# Reading a Nanobody Interface, Change by Change

The starting design is a 119-residue nanobody that sits against helices of a DUF4296 domain-containing protein from Cytophagales, using all three CDR loops and part of its framework.

Target sequence: MFRNHFQSRWWSLLVSGWLMAACTAPEDERPDKLVPTDQMADILTEVHLAEARVSRMALTSIDSSNIVYKRLENQIIKKYQLDTAVYRKSYIFYSSHPREMETIYQQVTKNLQNIISGKTPKKT

Starting design: EVQLVESGGGVVQPGGSLRLSCAASGSKFSPYFMAWYRQAPGKQRELVALIAPYGYIISADSVKGRFTISRVNAKDTVYLQMNSLRPEDTALYYCYMIILSGDGFKFYWGQGTLVTVSS

Backbone model:
């Protein structure tokens, strides 16, 4: 009777009030310098290409693969003129926020598909 | 087309230990990120730990030194070893994976496994 509609609206108001108190979200929230999602997607596209290159090297151990991968990742971060700390804090933030990470990875998917098809995204 | 199956939740005393596991199953996929999230009643879902394919690990500060994430790539399985459990660790724990398949990266959540830490 009233239970479903008023209780649902009443819960929404309580949740809204509770969310206002929870707007003081955890201290690992958005850092002062955050890599924008579009730039993060470009960086992660290059990271995934580097991982494919390491995989094709047929290295004999996971430790050797990690060393090579880490060096390539650092070169990518330097290419974008980023502070390593800014990149890592951005990576941690997006990892804590799956909706934003998913948006980033949808763009990474598009970027990789364009590269595999042999097309840089070009129009007339 | 990929399914995540979680296990290992339960009721435990403070200071106790539990081991969560989550296996991906399906055809023609490659897990990339494997992660555990948790959601306590009345709180937002939060990252507990994440592990990348080359062993790069991110852990929440609240669990560092107590929880250890690991993965076995041959089994497409992620684990969370939880030691020195506290009442504040009581939550529904979700497995999360970013998985590369034929048409790109896909995102999968488990249904969750309940961990209750009470005296």
């Amino acid at each position: 009777m009233f239970r479903n509609h008023f209780q649902s609206r009443w819960w929404s108001l309580l949740v809204s009030g509770w969310l206002m108190a929870a707007c003081t979200a955890p201290e690992d929230e958005r850092p002062d310098k955050l890599v924008p999602t579009d730039q993060m997607a470009d960086i992660l596209t290059e990271v995934h290409l580097a991982e494919a290159r390491v995989s094709r090297m047929a290295l004999t151990s996971i430790d050797s693969s990690n060393i090579v991968y880490k060096r390539l990742e650092n070169q990518i971060i330097k290419k974008y003129q980023l502070d390593t700390a800014v990149y890592r804090k951005s990576y941690i933030f997006y990892s804590s926020h799956p909706r934003e990470m998913e948006t980033i990875y949808q763009q990474v998917t598009k970027n990789l598909q364009n590269i595999i098809s042999g097309k840089t995204p070009k129009k007339t | 087309e990929v399914q995540l199956v979680e296990s290992g939740g339960g009721v435990v005393q403070p200071g106790g230990s539990l081991r969560l596991s989550c296996a991906a199953s399906g055809s023609k996929f490659s897990p990339y990120f494997m992660a555990w999230y948790r959601q306590a009643p009345g709180k937002q879902r939060e990252l507990v730990a994440l592990i990348a394919p080359y062993g790069y690990i991110i852990s929440a500060d609240s669990v560092k030194g107590r929880f250890t994430i690991s993965r076995v790539n041959a089994k497409d399985t992620v684990y969370l070893q939880m030691n020195s459990l506290r009442p504040e660790d009581t939550a529904l724990y979700y497995c999360y994976m970013i998985i590369l398949s034929g048409d790109g990266f896909k995102f999968y959540w488990g249904q969750g496994t309940l961990v209750t830490v009470s005296s």

Nothing here is measured in a lab: every structure and outcome is computed. Numbering runs sequentially along each chain rather than following an antibody scheme. All changes are in the binder, and "the parent" is the best design so far.

## Design 1

Q: Binder Y96 in CDR3 hydrogen-bonds to target E102. How should Y to N at position 96 rank against the parent?

A: Far below it in predicted binding, with no reliable placement on the target. Asparagine is probably too short to reach the glutamate.

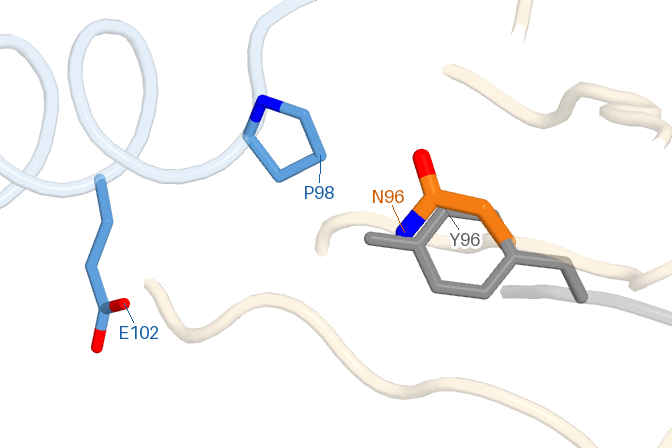
Y to N at position 96, with the old side chain gray, the new one orange, and target P98 and E102 blue. Throughout, dashed lines are the polar contacts of just the one model drawn; the text goes by what most predictions agree on, which may be fewer bonds.

## Design 2

Q: Binder Y54 in CDR2 rests against target E51, V54, S65 and Y69. Does Y to L at position 54 send binding up, down, or leave it flat?

A: Sharply down, in the prediction. Leucine keeps these contacts except S65, but the binder shifts and its Y56 leaves target Y91. These modest differences do not clearly explain the drop.

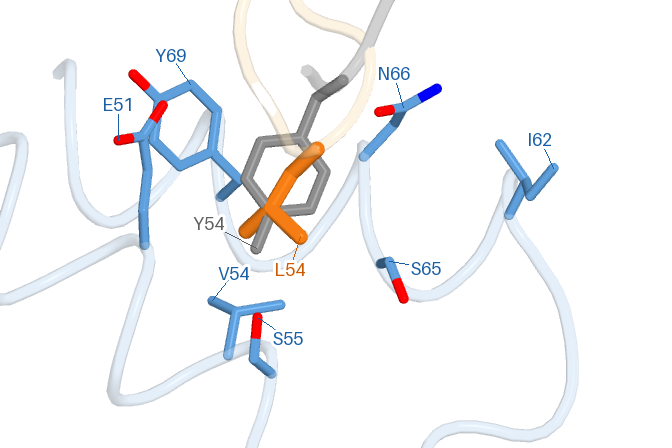
Y to L at position 54, near target E51, V54, S65 and Y69.

## Design 3

Q: In CDR1, binder Y32 touches target H48 and hydrogen-bonds to E51, while binder F33 meets target Y91 and Y105. In CDR3, F107 lies against target E102, Y105 and Q106. What is the net effect of Y to F at position 32, F to Q at 33 and F to S at 107?

A: A large predicted loss, leaving the pose uncertain. Removing two rings plausibly costs packing, though no single change can be blamed.

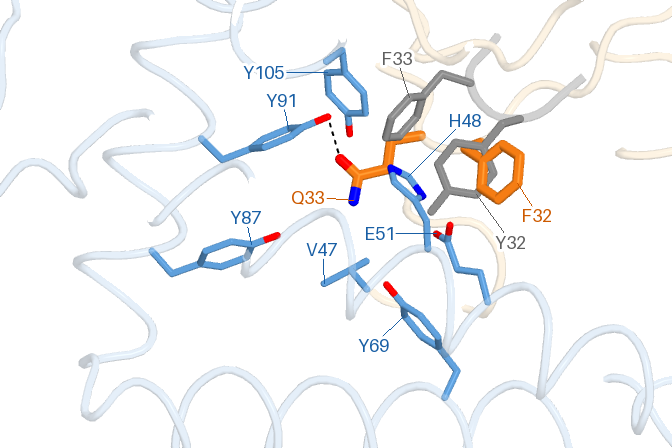
Y to F at position 32 and F to Q at 33, near target H48, E51, Y91 and Y105.

## Design 4

Q: Binder F105 in CDR3 nestles against target H48, Y105 and V108, and its backbone hydrogen-bonds to target T109. Would you keep F to L at position 105, combined with Y to F at 32 and F to L at 33?

A: Drop it; predicted binding suffers badly and no dependable pose emerges. All three replacements are hydrophobic, so shape or the lost hydroxyl may matter.

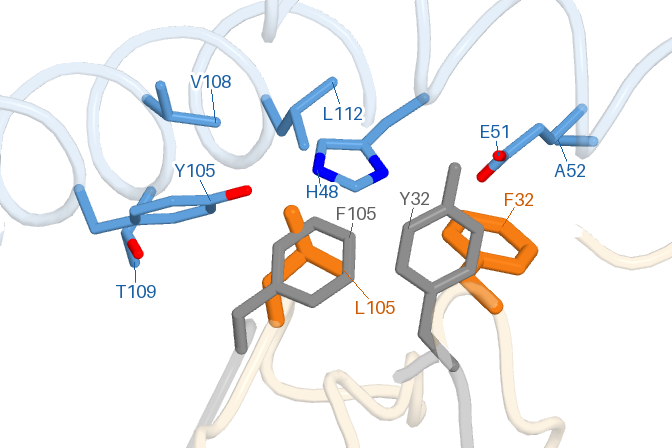
F to L at position 105 and Y to F at 32, near target H48, E51 and Y105.

## Design 5

Q: Binder I98 in CDR3 leans on target Y105. Is I to K at position 98 expected to increase affinity?

A: No; a large decrease is expected, with no trustworthy placement. Lysine probably buries a charge where a nonpolar side chain suits the ring.

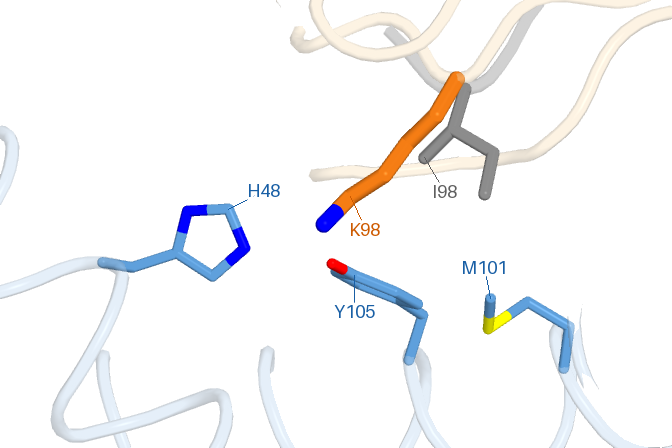
I to K at position 98, overlaid on the parent's pose beside target H48, M101 and Y105.

## Design 6

Q: Binder G104 grazes target T109, while binder Y32 and F105 both touch target H48. What is expected from Y to P at position 32, G to L at 104 and F to N at 105?

A: Binding is likely much impaired, and the pose is unresolved. Lost aromatic packing and restricted loop backbones could both contribute.

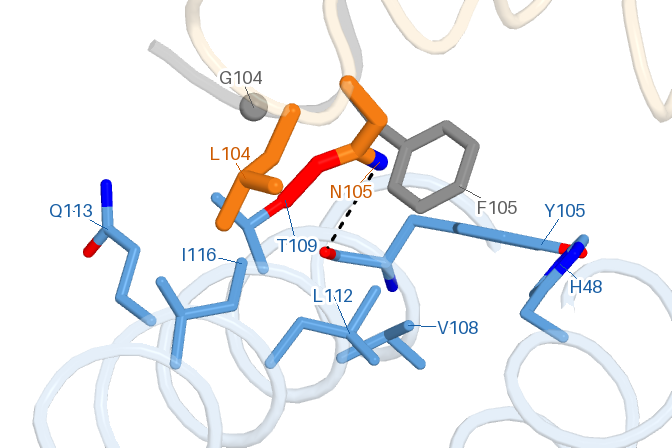
F to N at position 105 and G to L at 104, near target H48, V108 and T109.

## Design 7

Q: Binder Y32 and Y54 both contact target E51, and binder I98 meets target Y105. Where does a design rank with Y to N at positions 32 and 54 plus I to T at 98?

A: Far below the parent in modelled binding, without a convincing pose. Smaller polar residues presumably pack less well, but their effects cannot be separated.

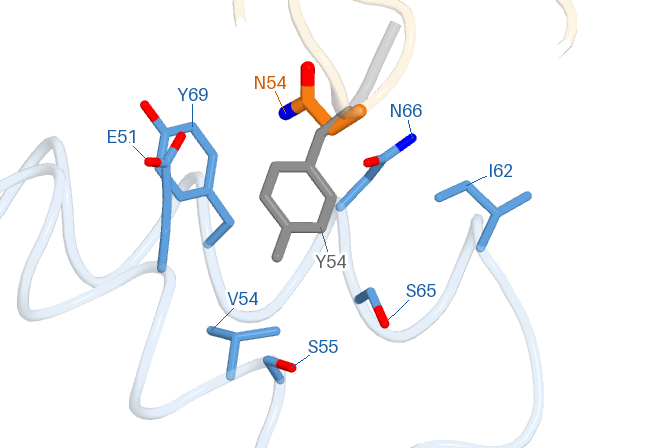
Y to N at position 54, overlaid on the parent's pose near target E51, V54 and Y69.

## Design 8

Q: Binder F105 engages the target through both ring and backbone. Up, down, or flat: how does F to P at position 105 affect binding?

A: Predicted binding goes far down, and placement becomes unreliable. Proline lacks both the aromatic ring and a backbone NH, so it may disrupt the packing and the bond to target T109 together.

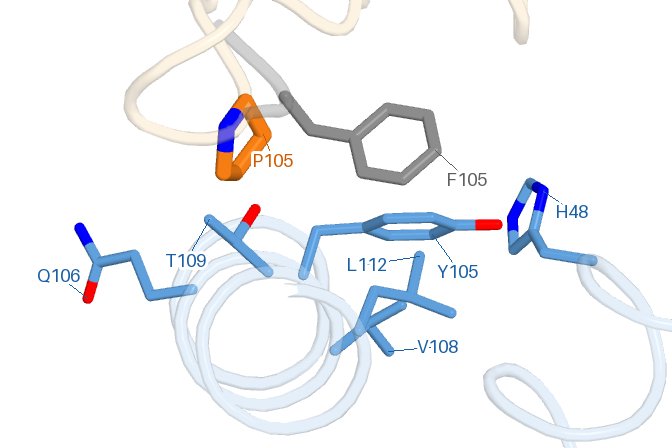
F to P at position 105, overlaid on the parent's pose near target Y105, V108 and T109.

## Design 9

Q: Binder F33 touches target Y91 and Y105, while binder G104 and F105 adjoin target T109. Would you keep F to Y at position 33, G to N at 104 and F to L at 105?

A: Drop them; computed binding falls steeply, with no clear pose. Leucine at 105 recurs from design 4, which is suggestive, but neither design isolates it.

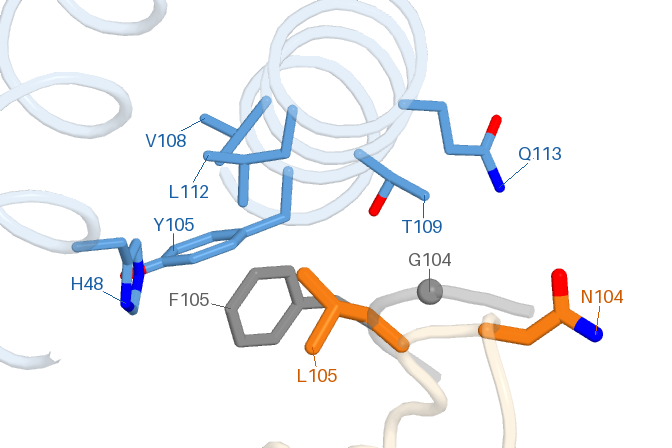
F to L at position 105 and G to N at 104, near target H48, V108 and T109.

## Design 10

Q: Binder F107 covers target E102, Y105 and Q106. Should F to P at position 107 increase affinity?

A: No; a large decrease is expected, and the binder's position is in doubt. Proline likely removes a broad contact and may distort CDR3.

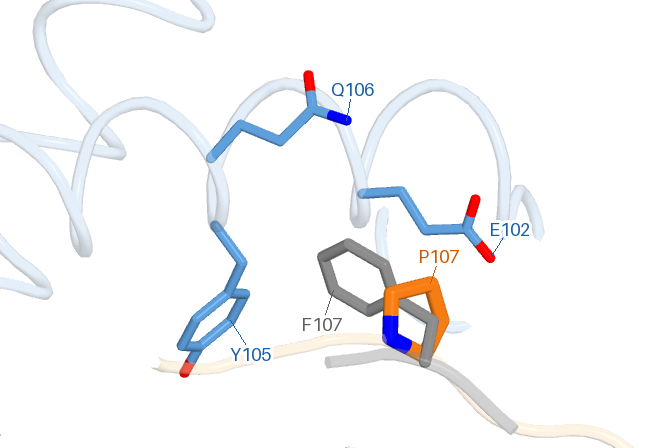
F to P at position 107, overlaid on the parent's pose beside target E102, Y105 and Q106.

## Design 11

Q: Binder Y54 still contacts target E51, V54, S65 and Y69. What outcome is expected from Y to E at position 54?

A: Likely improved binding, so this becomes the parent. E54 touches target Y69 but lies near target E51 and E73, whose like charges should repel it. The pose shifts: binder Y32 trades target H48 for Y105, and binder Y56 leaves target Y91. The contacts do not explain the gain.

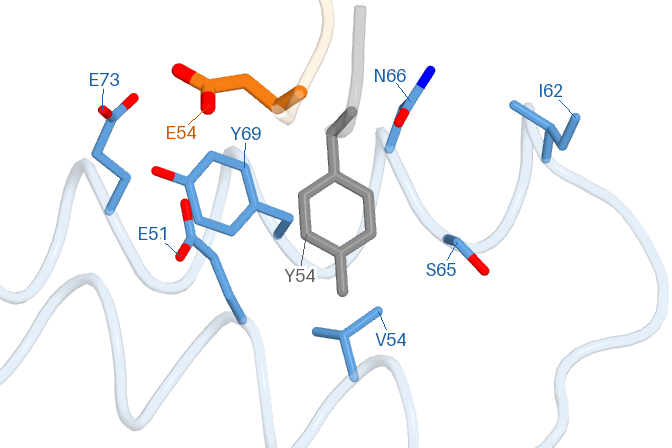
Y to E at position 54, near target E51, Y69 and E73.

## Design 12

Q: Binder Y32 now lies against target Y105 and hydrogen-bonds to target E51. How should Y to I at position 32 rank?

A: Below the parent in predicted binding. The binder shifts, and I32 only brushes target H48. Isoleucine probably lacks the reach and flat face needed to replace tyrosine.

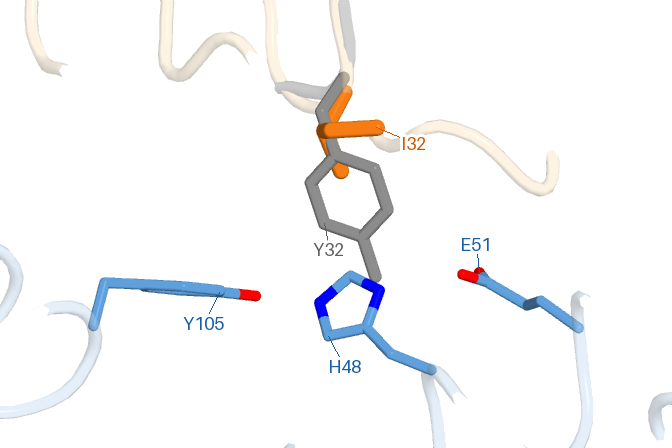
Y to I at position 32, near target H48, E51 and Y105.

## Design 13

Q: Binder E54 touches target Y69, binder I99 has no consistent partner, and binder G104 skims target T109. Is binding up, down, or flat after E to Y at position 54, I to V at 99 and G to R at 104?

A: Far down, as computed. In a shifted pose, Y54 meets target E51, S65, N66 and Y69, and binder R104 presses on target T109. Undoing design 11 may account for part of the loss, despite the added contacts.

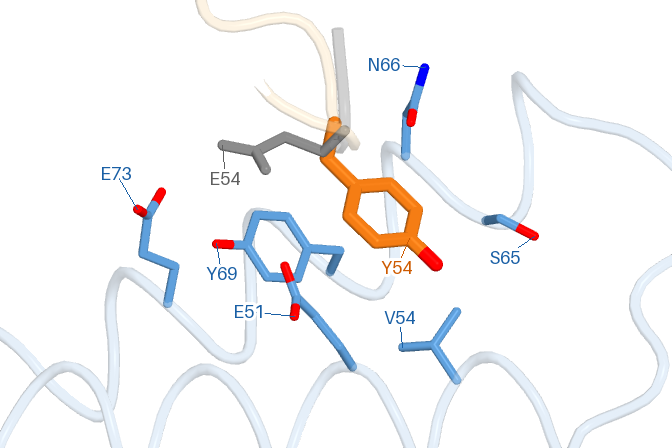
E to Y at position 54, near target E51, S65, N66 and Y69.

## Design 14

Q: Binder E54 sits near target E51 and E73. In CDR2, I58 contacts target Y91 and I92, and in CDR3, L100 just reaches target H48. What is the net effect of E to G at position 54, I to Y at 58 and L to F at 100?

A: A predicted net gain, and all three carry forward. G54 makes only glancing contacts, Y58 rests on target I92, and binder F100 spans target H48 and L112. As the pose shifts, framework N73 meets target I62 and binder Y32 loses its hydrogen bond to target E51. Relieved repulsion and new aromatic packing may both help, but the credit cannot be divided.

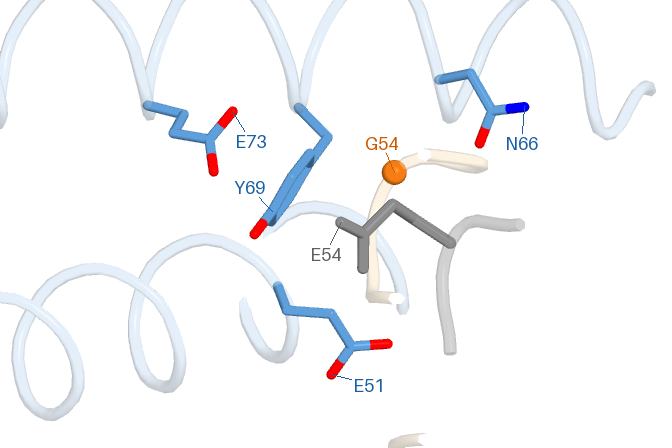
E to G at position 54, near target E51, N66, Y69 and E73.

## Design 15

Q: Binder P53 in CDR2 sits against target Y69. Would you keep P to R at position 53?

A: Either way; predicted binding hardly moves, and the parent stays. R53 retains target Y69 and forms a salt bridge with target E51. The costs of shedding water and losing proline's rigidity may offset that pairing.

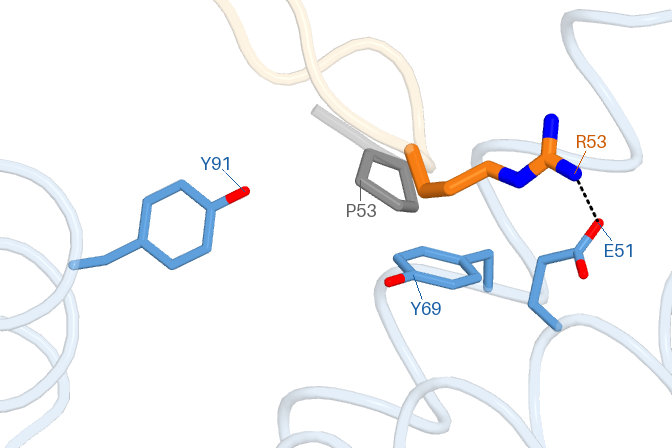
P to R at position 53, near target E51, Y69 and Y91.

## What this target wants

Design 14 is the best overall, with a confident pose and far better predicted binding than the start. It carries G54, Y58 and F100.

Final design: EVQLVESGGGVVQPGGSLRLSCAASGSKFSPYFMAWYRQAPGKQRELVALIAPGGYIYSADSVKGRFTISRVNAKDTVYLQMNSLRPEDTALYYCYMIIFSGDGFKFYWGQGTLVTVSS

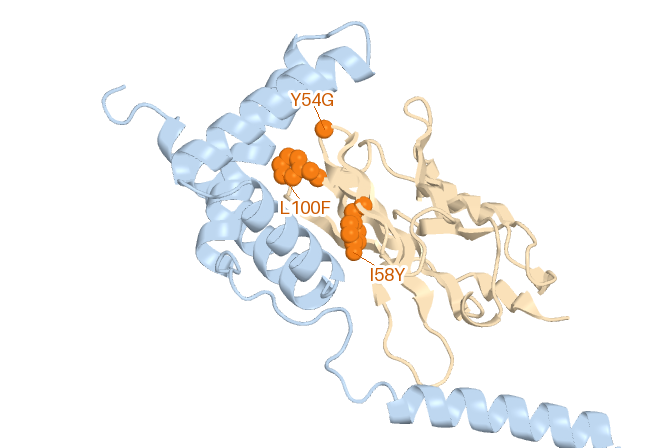
The final complex, with the target pale blue, the binder pale orange, and side chains that differ from the start as orange spheres.

The predictions favor aromatic and nonpolar side chains around target Y105, supplied by binder Y32, I98, F105 and F107, plus binder Y96 reaching target E102 with a hydrogen bond. Binder F33 and framework Y37, L47 and W109 cover the target stretch from Y91 to M101, though none is tested alone.

They also favor glycine at binder position 54 together with rings at 58 and 100, a combination supported only as a set. They disfavor leucine at 54, isoleucine at 32, asparagine at 96, lysine at 98 and proline at 105 or 107. An added contact, even a salt bridge, need not improve predicted binding.